# Mutations in a nanobody modeled against a putative Lactobacillus regulatory protein

The starting design is a 117-residue nanobody (VHH) that sits against a helical surface of a putative regulatory protein from Lactobacillus helveticus DPC 4571. The target sequence may represent a single domain. All structures and outcomes described here are computed predictions for the binding interface, not measurements.

Target: MQIIFVELVRTYDHNKNGQLLKIDNKIVSNNFIEILQYTEHYADKITLTELGKKFGYSPNYIADIIKISTGKTFSDIKKGLRLKKAANLLITTDKKVEEIIETIGISNKSFFYTAFKDYYHLSPARYRKINR

Starting design: QVQLQESGGGLVEAGGSLRLSCLGSGLTSRIPAVGWFRQAPGKEREFVASIFLRPGITNYADSVKGRFTISRDNAKNTVYLQMSSLKPEDTAVYYCAGLSEGGPAVWGQGTQVTVSS

Residues are numbered sequentially along each chain, without an antibody numbering scheme. Mutations always refer to the binder.

Much of the interface lies along the target helix running through Y61, D64, I65, K67, I68 and S69. From the binder's CDR3, L99 rests on target Y61, D64, I65 and I68, while the backbones of binder S100 and A105 hydrogen-bond to target Y61 and D64, respectively. In the framework, binder F37 covers target K67 and I68, and binder F47 covers target T70 and G71. In CDR2, binder S50 and N59 hydrogen-bond to the backbone of target S69, and binder F52 reaches target F32, I33, L36 and S69. Binder P32, in CDR1, also meets target F32.

## Step 1: A33V

Binder A33, in CDR1, only grazes target I68 and S69. In this model, A33V appears to leave the binder better at binding the target, and the variant becomes the best design so far.

The valine lies against target F32 and I68. Its additional methyl groups probably fill hydrophobic space that alanine leaves open. Contacts also appear elsewhere and may contribute: binder P55 meets target L21, binder I57 meets target T11, and binder E101 hydrogen-bonds to target Y57.

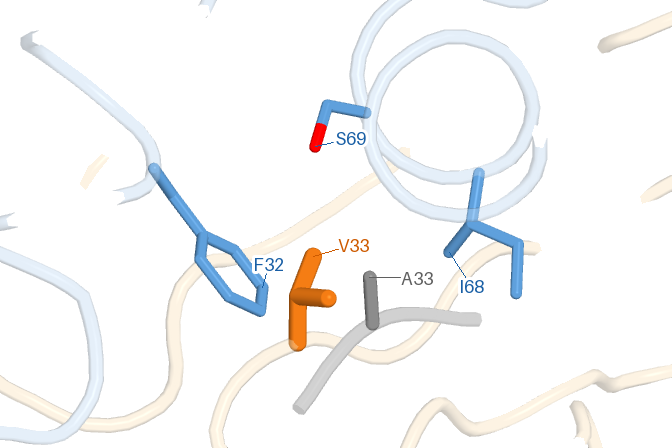
A33V beside target F32, I68 and S69, with the old side chain in gray, the new one in orange and target residues in blue. Throughout, dashed lines are the polar contacts of just the one model drawn; some don't hold up in repeat predictions, and the text doesn't count them.

## Step 2: V34I+S50L

Binder V34, in CDR1, brushes target I68, while binder S50, in CDR2, sits against target S69 and hydrogen-bonds to its backbone. The modeled pair V34I+S50L appears to impair binding severely and is not kept.

The variant cannot be placed reliably on the target. Leucine lacks serine's hydroxyl and needs more room, which could disrupt the close approach to target S69, but its effect cannot be separated from that of V34I.

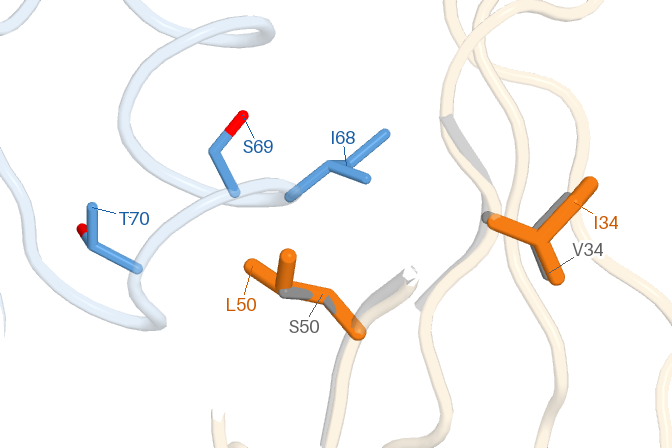
V34I+S50L laid onto the earlier design's pose, with target I68, S69 and T70.

## Step 3: V33Y

Binder V33 rests on target F32 and I68. After V33Y, the binder is predicted to show a large loss in affinity relative to the best design so far, and valine stays.

No dependable binding geometry emerges. A space that accommodates valine is probably too confined for a tyrosine ring.

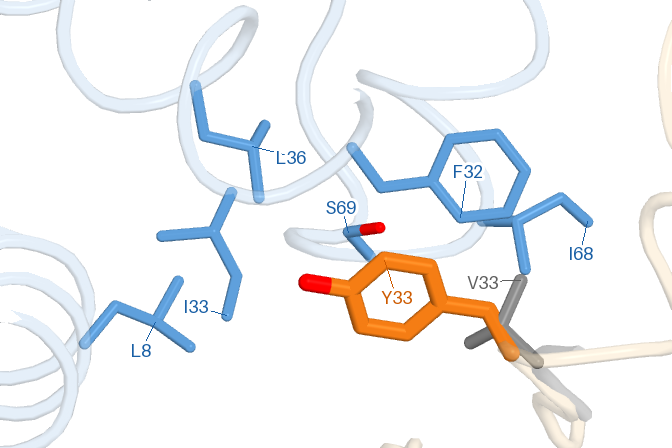
V33Y with target L8, F32, I33, L36, I68 and S69.

## Step 4: P55T+G102R

Binder P55, in CDR2, touches target L21, and the backbone of binder G102, in CDR3, hydrogen-bonds to target Y61. With P55T+G102R, predicted binding persists essentially unchanged, and the pair is not adopted.

Binder T55 has no consistent partner, and binder R102 only skims target Y61. The hydrogen bond from binder E101 to target Y57 disappears, while binder V33 gains target S69 and binder I57 gains target Y12. Either the lost contacts matter little or the gains offset them.

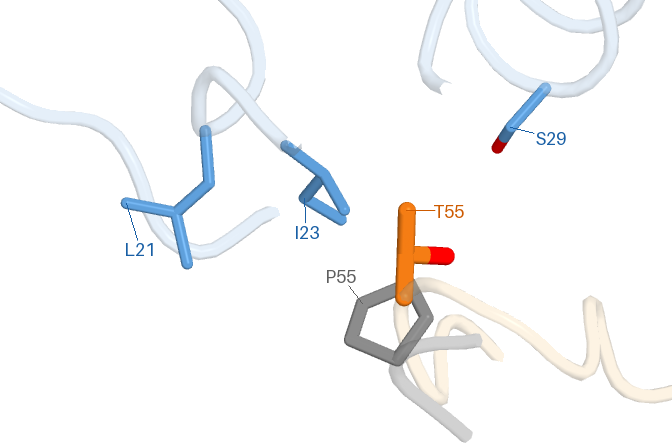
P55T with target L21, I23 and S29.

## Step 5: S29Y+S100T

Binder S29, in CDR1, is in marginal contact with target K26, as binder S100, in CDR3, now is with target Y61. Swapping in S29Y+S100T is expected to give about as good a binder, so the best design so far stands.

The tyrosine finds no lasting contact, and binder P55 leaves target L21. Binder T100 hydrogen-bonds to target Y61 through its backbone, as serine does in the starting design. Neither new side chain seems to supply an interaction of its own.

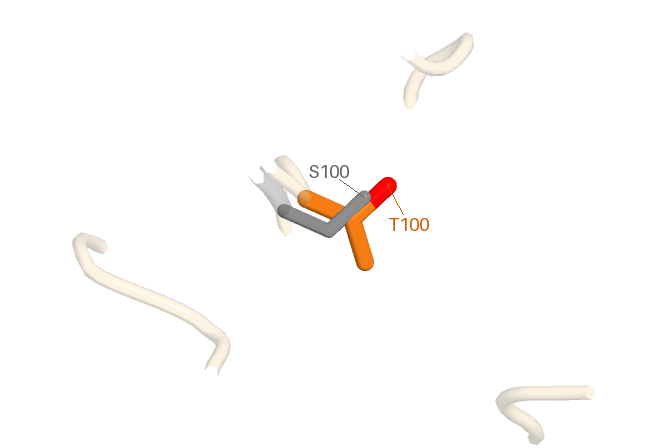
S100T, with no target residue close enough to be drawn.

## Step 6: V33P+V34A

In CDR1, binder V33 contacts target F32 and I68, and binder V34 lies at the fringe of target I68. For the V33P+V34A variant, computed affinity is lower than for the best design so far, and both valines remain.

Proline keeps target F32 but trades I68 for S69, and the alanine still only brushes I68. Binder A97 and L99 gain target I68 and binder A105 gains target D64, whereas binder F52 loses target F32 and binder P55 loses target L21. Proline's constrained backbone or the loss of bulk at position 34 may unsettle the loop; the step does not distinguish between them.

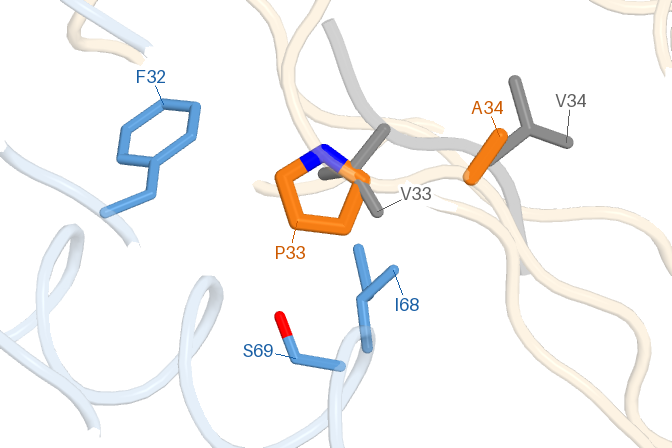
V33P+V34A with target F32, I68 and S69.

## Step 7: L99F

Binder L99, in CDR3, nestles among target F32, Y61, D64 and I65. In this model, L99F appears to leave the binder worse at binding the target, and leucine is retained.

Phenylalanine keeps all of those neighbors and adds target I68. Farther away, however, binder P55, I57 and E101 lose their contacts with target L21, T11 and Y57, respectively. The rigid ring may fit less well than leucine and shift the binder, so touching more of the target need not mean a better fit.

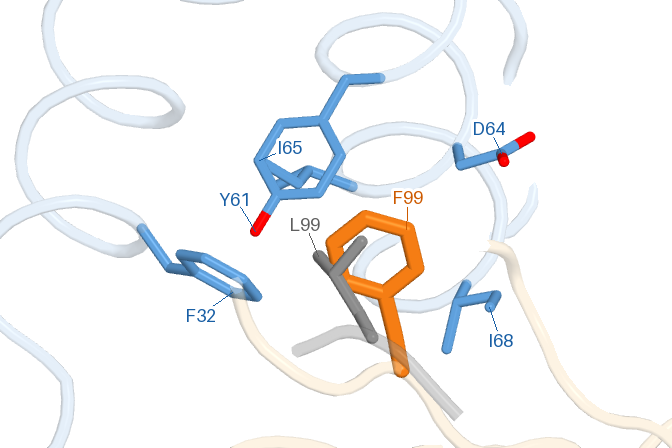
L99F with target F32, Y61, D64, I65 and I68.

## Step 8: S29Q+G35R

Binder S29 and G35, both in CDR1, make glancing contact with target K26 and I68, respectively. When S29Q+G35R is modeled, it appears to impair binding greatly, and it is discarded.

The prediction settles on no trustworthy pose. Position 29 accepts tyrosine in step 5, so G35R is the likelier cause, though it is not isolated here. It would force a long, charged side chain toward hydrophobic target I68, where glycine takes up almost no space.

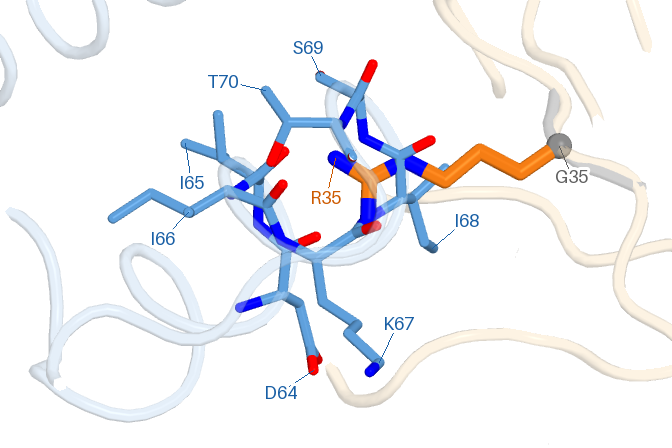
G35R laid onto the earlier design's pose, with target D64, I65, I66, K67, I68, S69 and T70.

## Step 9: R54F

Binder R54, in CDR2, forms a salt bridge with target D24. After R54F, the binder is predicted to show roughly the same affinity as the best design so far, and arginine stays.

Phenylalanine lies against target I23 and I27, and its backbone hydrogen-bonds to target S29. Binder P55 loses target L21, and binder E101 loses its bond to target Y57. Hydrophobic contact seems to compensate for the missing charge pair, suggesting that this edge of the site accepts either chemistry.

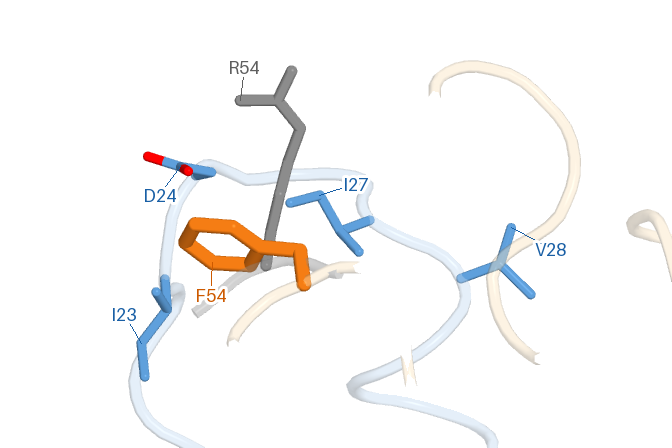
R54F with target I23, D24, I27 and V28.

## Step 10: V33T+G35Q

Binder V33 sits on target F32 and I68, and binder G35 just reaches target I68. With V33T+G35Q, predicted binding deteriorates sharply, and neither mutation is carried forward.

The complex has no reliable predicted arrangement. Both mutations bring polar groups toward target I68, but threonine is about the size of valine, whereas glutamine is far larger than glycine. Together with step 8, this suggests crowding at position 35.

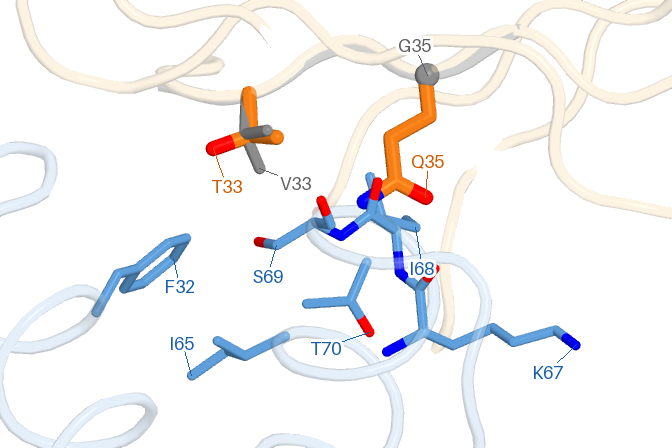
V33T+G35Q laid onto the earlier design's pose, with target F32, I65, K67, I68, S69 and T70.

## Step 11: G98L

Binder G98, in CDR3, has only slight contact with target I68. Swapping in G98L is expected to leave binding about equally strong, and glycine is kept.

Leucine comes no more firmly into contact with target I68, and binder P55 loses target L21. The added side chain probably points away from the interface, where it would neither clash with the target nor help to cover it.

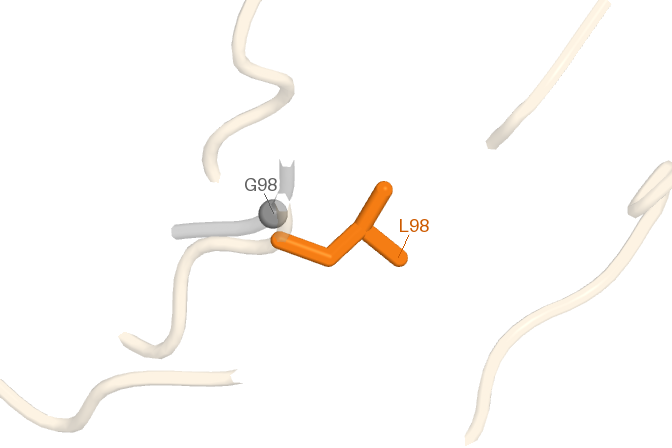
G98L, with no target residue near enough to be drawn.

## Step 12: V33T

Binder V33, which contacts target F32 and I68, is here mutated alone. For the V33T variant, computed affinity is similar to that of the best design so far, which keeps its valine.

Threonine holds both contacts, although binder P55 and E101 lose target L21 and Y57, respectively. A compact, β-branched shape seems to matter more here than a fully nonpolar surface. This result also points to G35Q as the main source of the predicted loss in step 10.

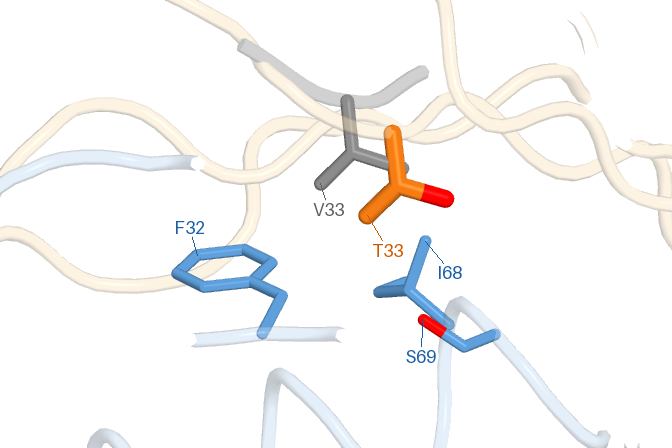
V33T with target F32, I68 and S69.

## Step 13: S50Y

Binder S50 is tucked against target S69 and hydrogen-bonded to its backbone. In this model, S50Y appears to leave the binder far worse at binding the target, and it is set aside.

No credible pose is obtained. Tyrosine has a hydroxyl, but at the far end of a large ring, so it probably can neither reproduce serine's bond nor fit the space.

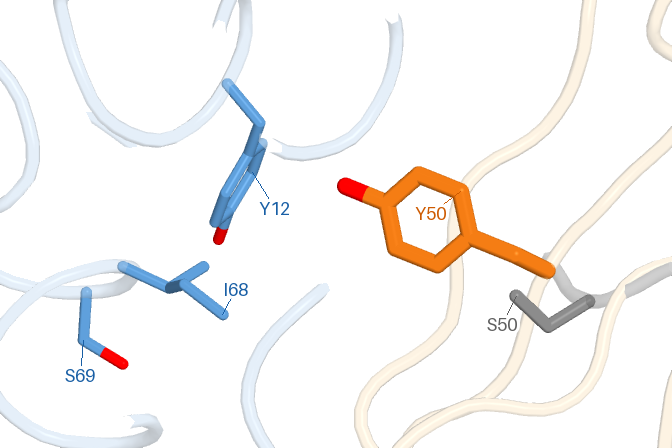
S50Y with target Y12, I68 and S69.

## Step 14: F52I+I57L

In CDR2, binder F52 now contacts target L8, F32, I33 and S69, and binder I57 contacts target L8 and T11. As modeled, F52I+I57L appears to enhance binding, and both mutations enter the best design so far.

Binder I52 retains only target I33, which binder L57 grazes. Elsewhere, binder V33 gains target S69, binder A97 gains target I68, and the backbone of binder R54 hydrogen-bonds to target N30, while binder P55 loses target L21. The mutated residues touch less than before, so their own contacts do not explain the result. Removing the ring may let neighboring residues settle closer, but neither mutation can be credited alone.

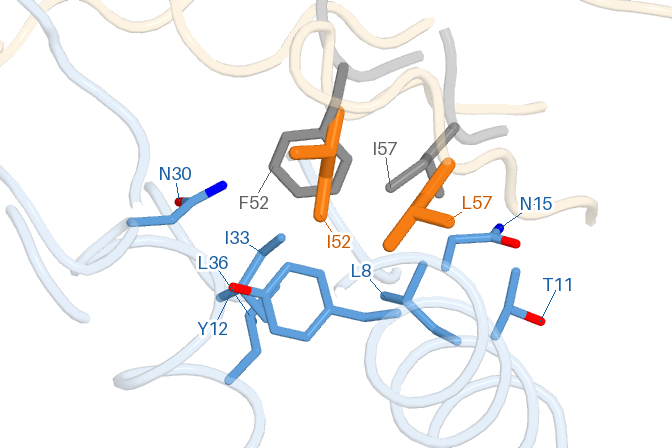
F52I+I57L with target L8, T11, Y12, N15, N30, I33 and L36.

## Step 15: P32N

Binder P32, in CDR1, leans on target F32. After P32N, the binder is predicted to show a gain in affinity, and the variant becomes the best design so far.

Asparagine keeps the contact with target F32. Binder I52 loses target I33, and binder S100 loses a backbone hydrogen bond to target Y61. These changes do not account for the gain; one possibility is that releasing proline's backbone constraint lets CDR1 sit more comfortably.

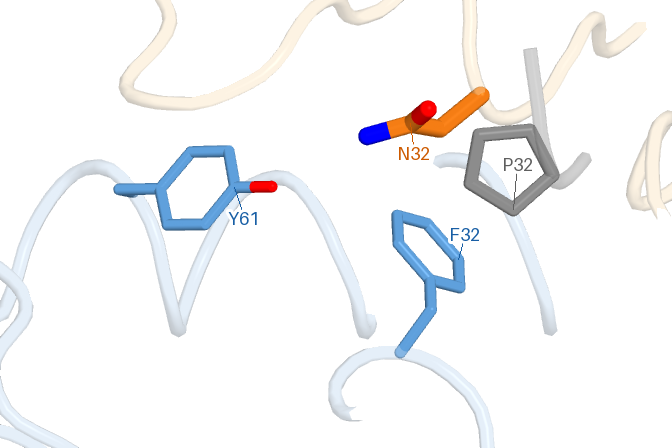
P32N with target F32 and Y61.

## Step 16: S50D

Binder S50 still lies against target S69 and hydrogen-bonds to its backbone. With S50D, predicted binding deteriorates severely, and serine is retained.

The variant's position on the target is left unresolved. Aspartate is fairly small, but it cannot donate a hydrogen bond as serine does, and its charge would be costly to bury. Taken with the leucine and tyrosine variants, this suggests a need for a small, neutral hydroxyl side chain.

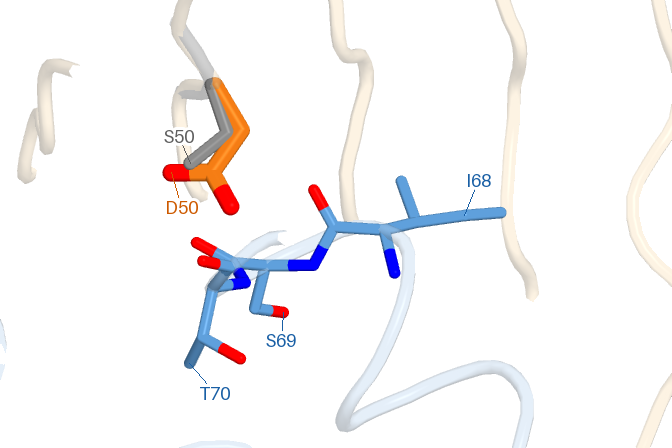
S50D laid onto the earlier design's pose, with target I68, S69 and T70.

## The final design and what the target favors

The best design overall carries P32N+A33V+F52I+I57L. It is predicted to bind far better than the starting design, and its interface is modeled with confidence.

Final design: QVQLQESGGGLVEAGGSLRLSCLGSGLTSRINVVGWFRQAPGKEREFVASIILRPGLTNYADSVKGRFTISRDNAKNTVYLQMSSLKPEDTAVYYCAGLSEGGPAVWGQGTQVTVSS

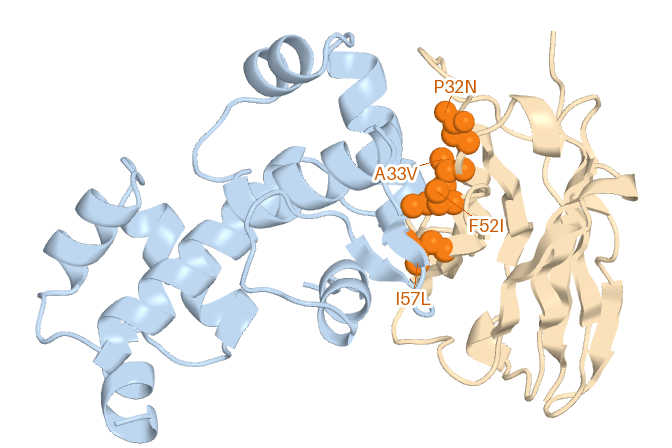
The whole final complex, with the target in pale blue, the binder in pale orange and the side chains that differ from the start as orange spheres.

The predictions favor closely fitted coverage of the hydrophobic surface around target F32, I65 and I68. In the final model, binder N32, V33, I52 and L99 surround target F32, and binder V33, F37 and A97 cover target I68. Position 33 does best with a compact, branched side chain, either valine or threonine, and position 99 prefers leucine to phenylalanine. Asparagine is favored over proline at position 32, and I52 with L57 is favored as a pair.

The polar anchor is the backbone of target S69, held by binder S50 and N59, with binder F47 covering target S69, T70 and G71. Binder F37, F47 and N59 are never varied, so their importance rests on contacts alone. At the edges, binder K65 forms a salt bridge with target E7, binder E101 hydrogen-bonds to target Y57, and binder R54, P55 and L57 meet target N30, V28 and L8, respectively.

Binder positions 29, 54, 55, 98, 100 and 102 each accept a substitution, alone or in a pair, with little predicted effect. The predictions argue for keeping serine at binder position 50 and glycine at 35, and for avoiding aromatic rings at 33 and 99 and added bulk or buried charge against target I68 and S69.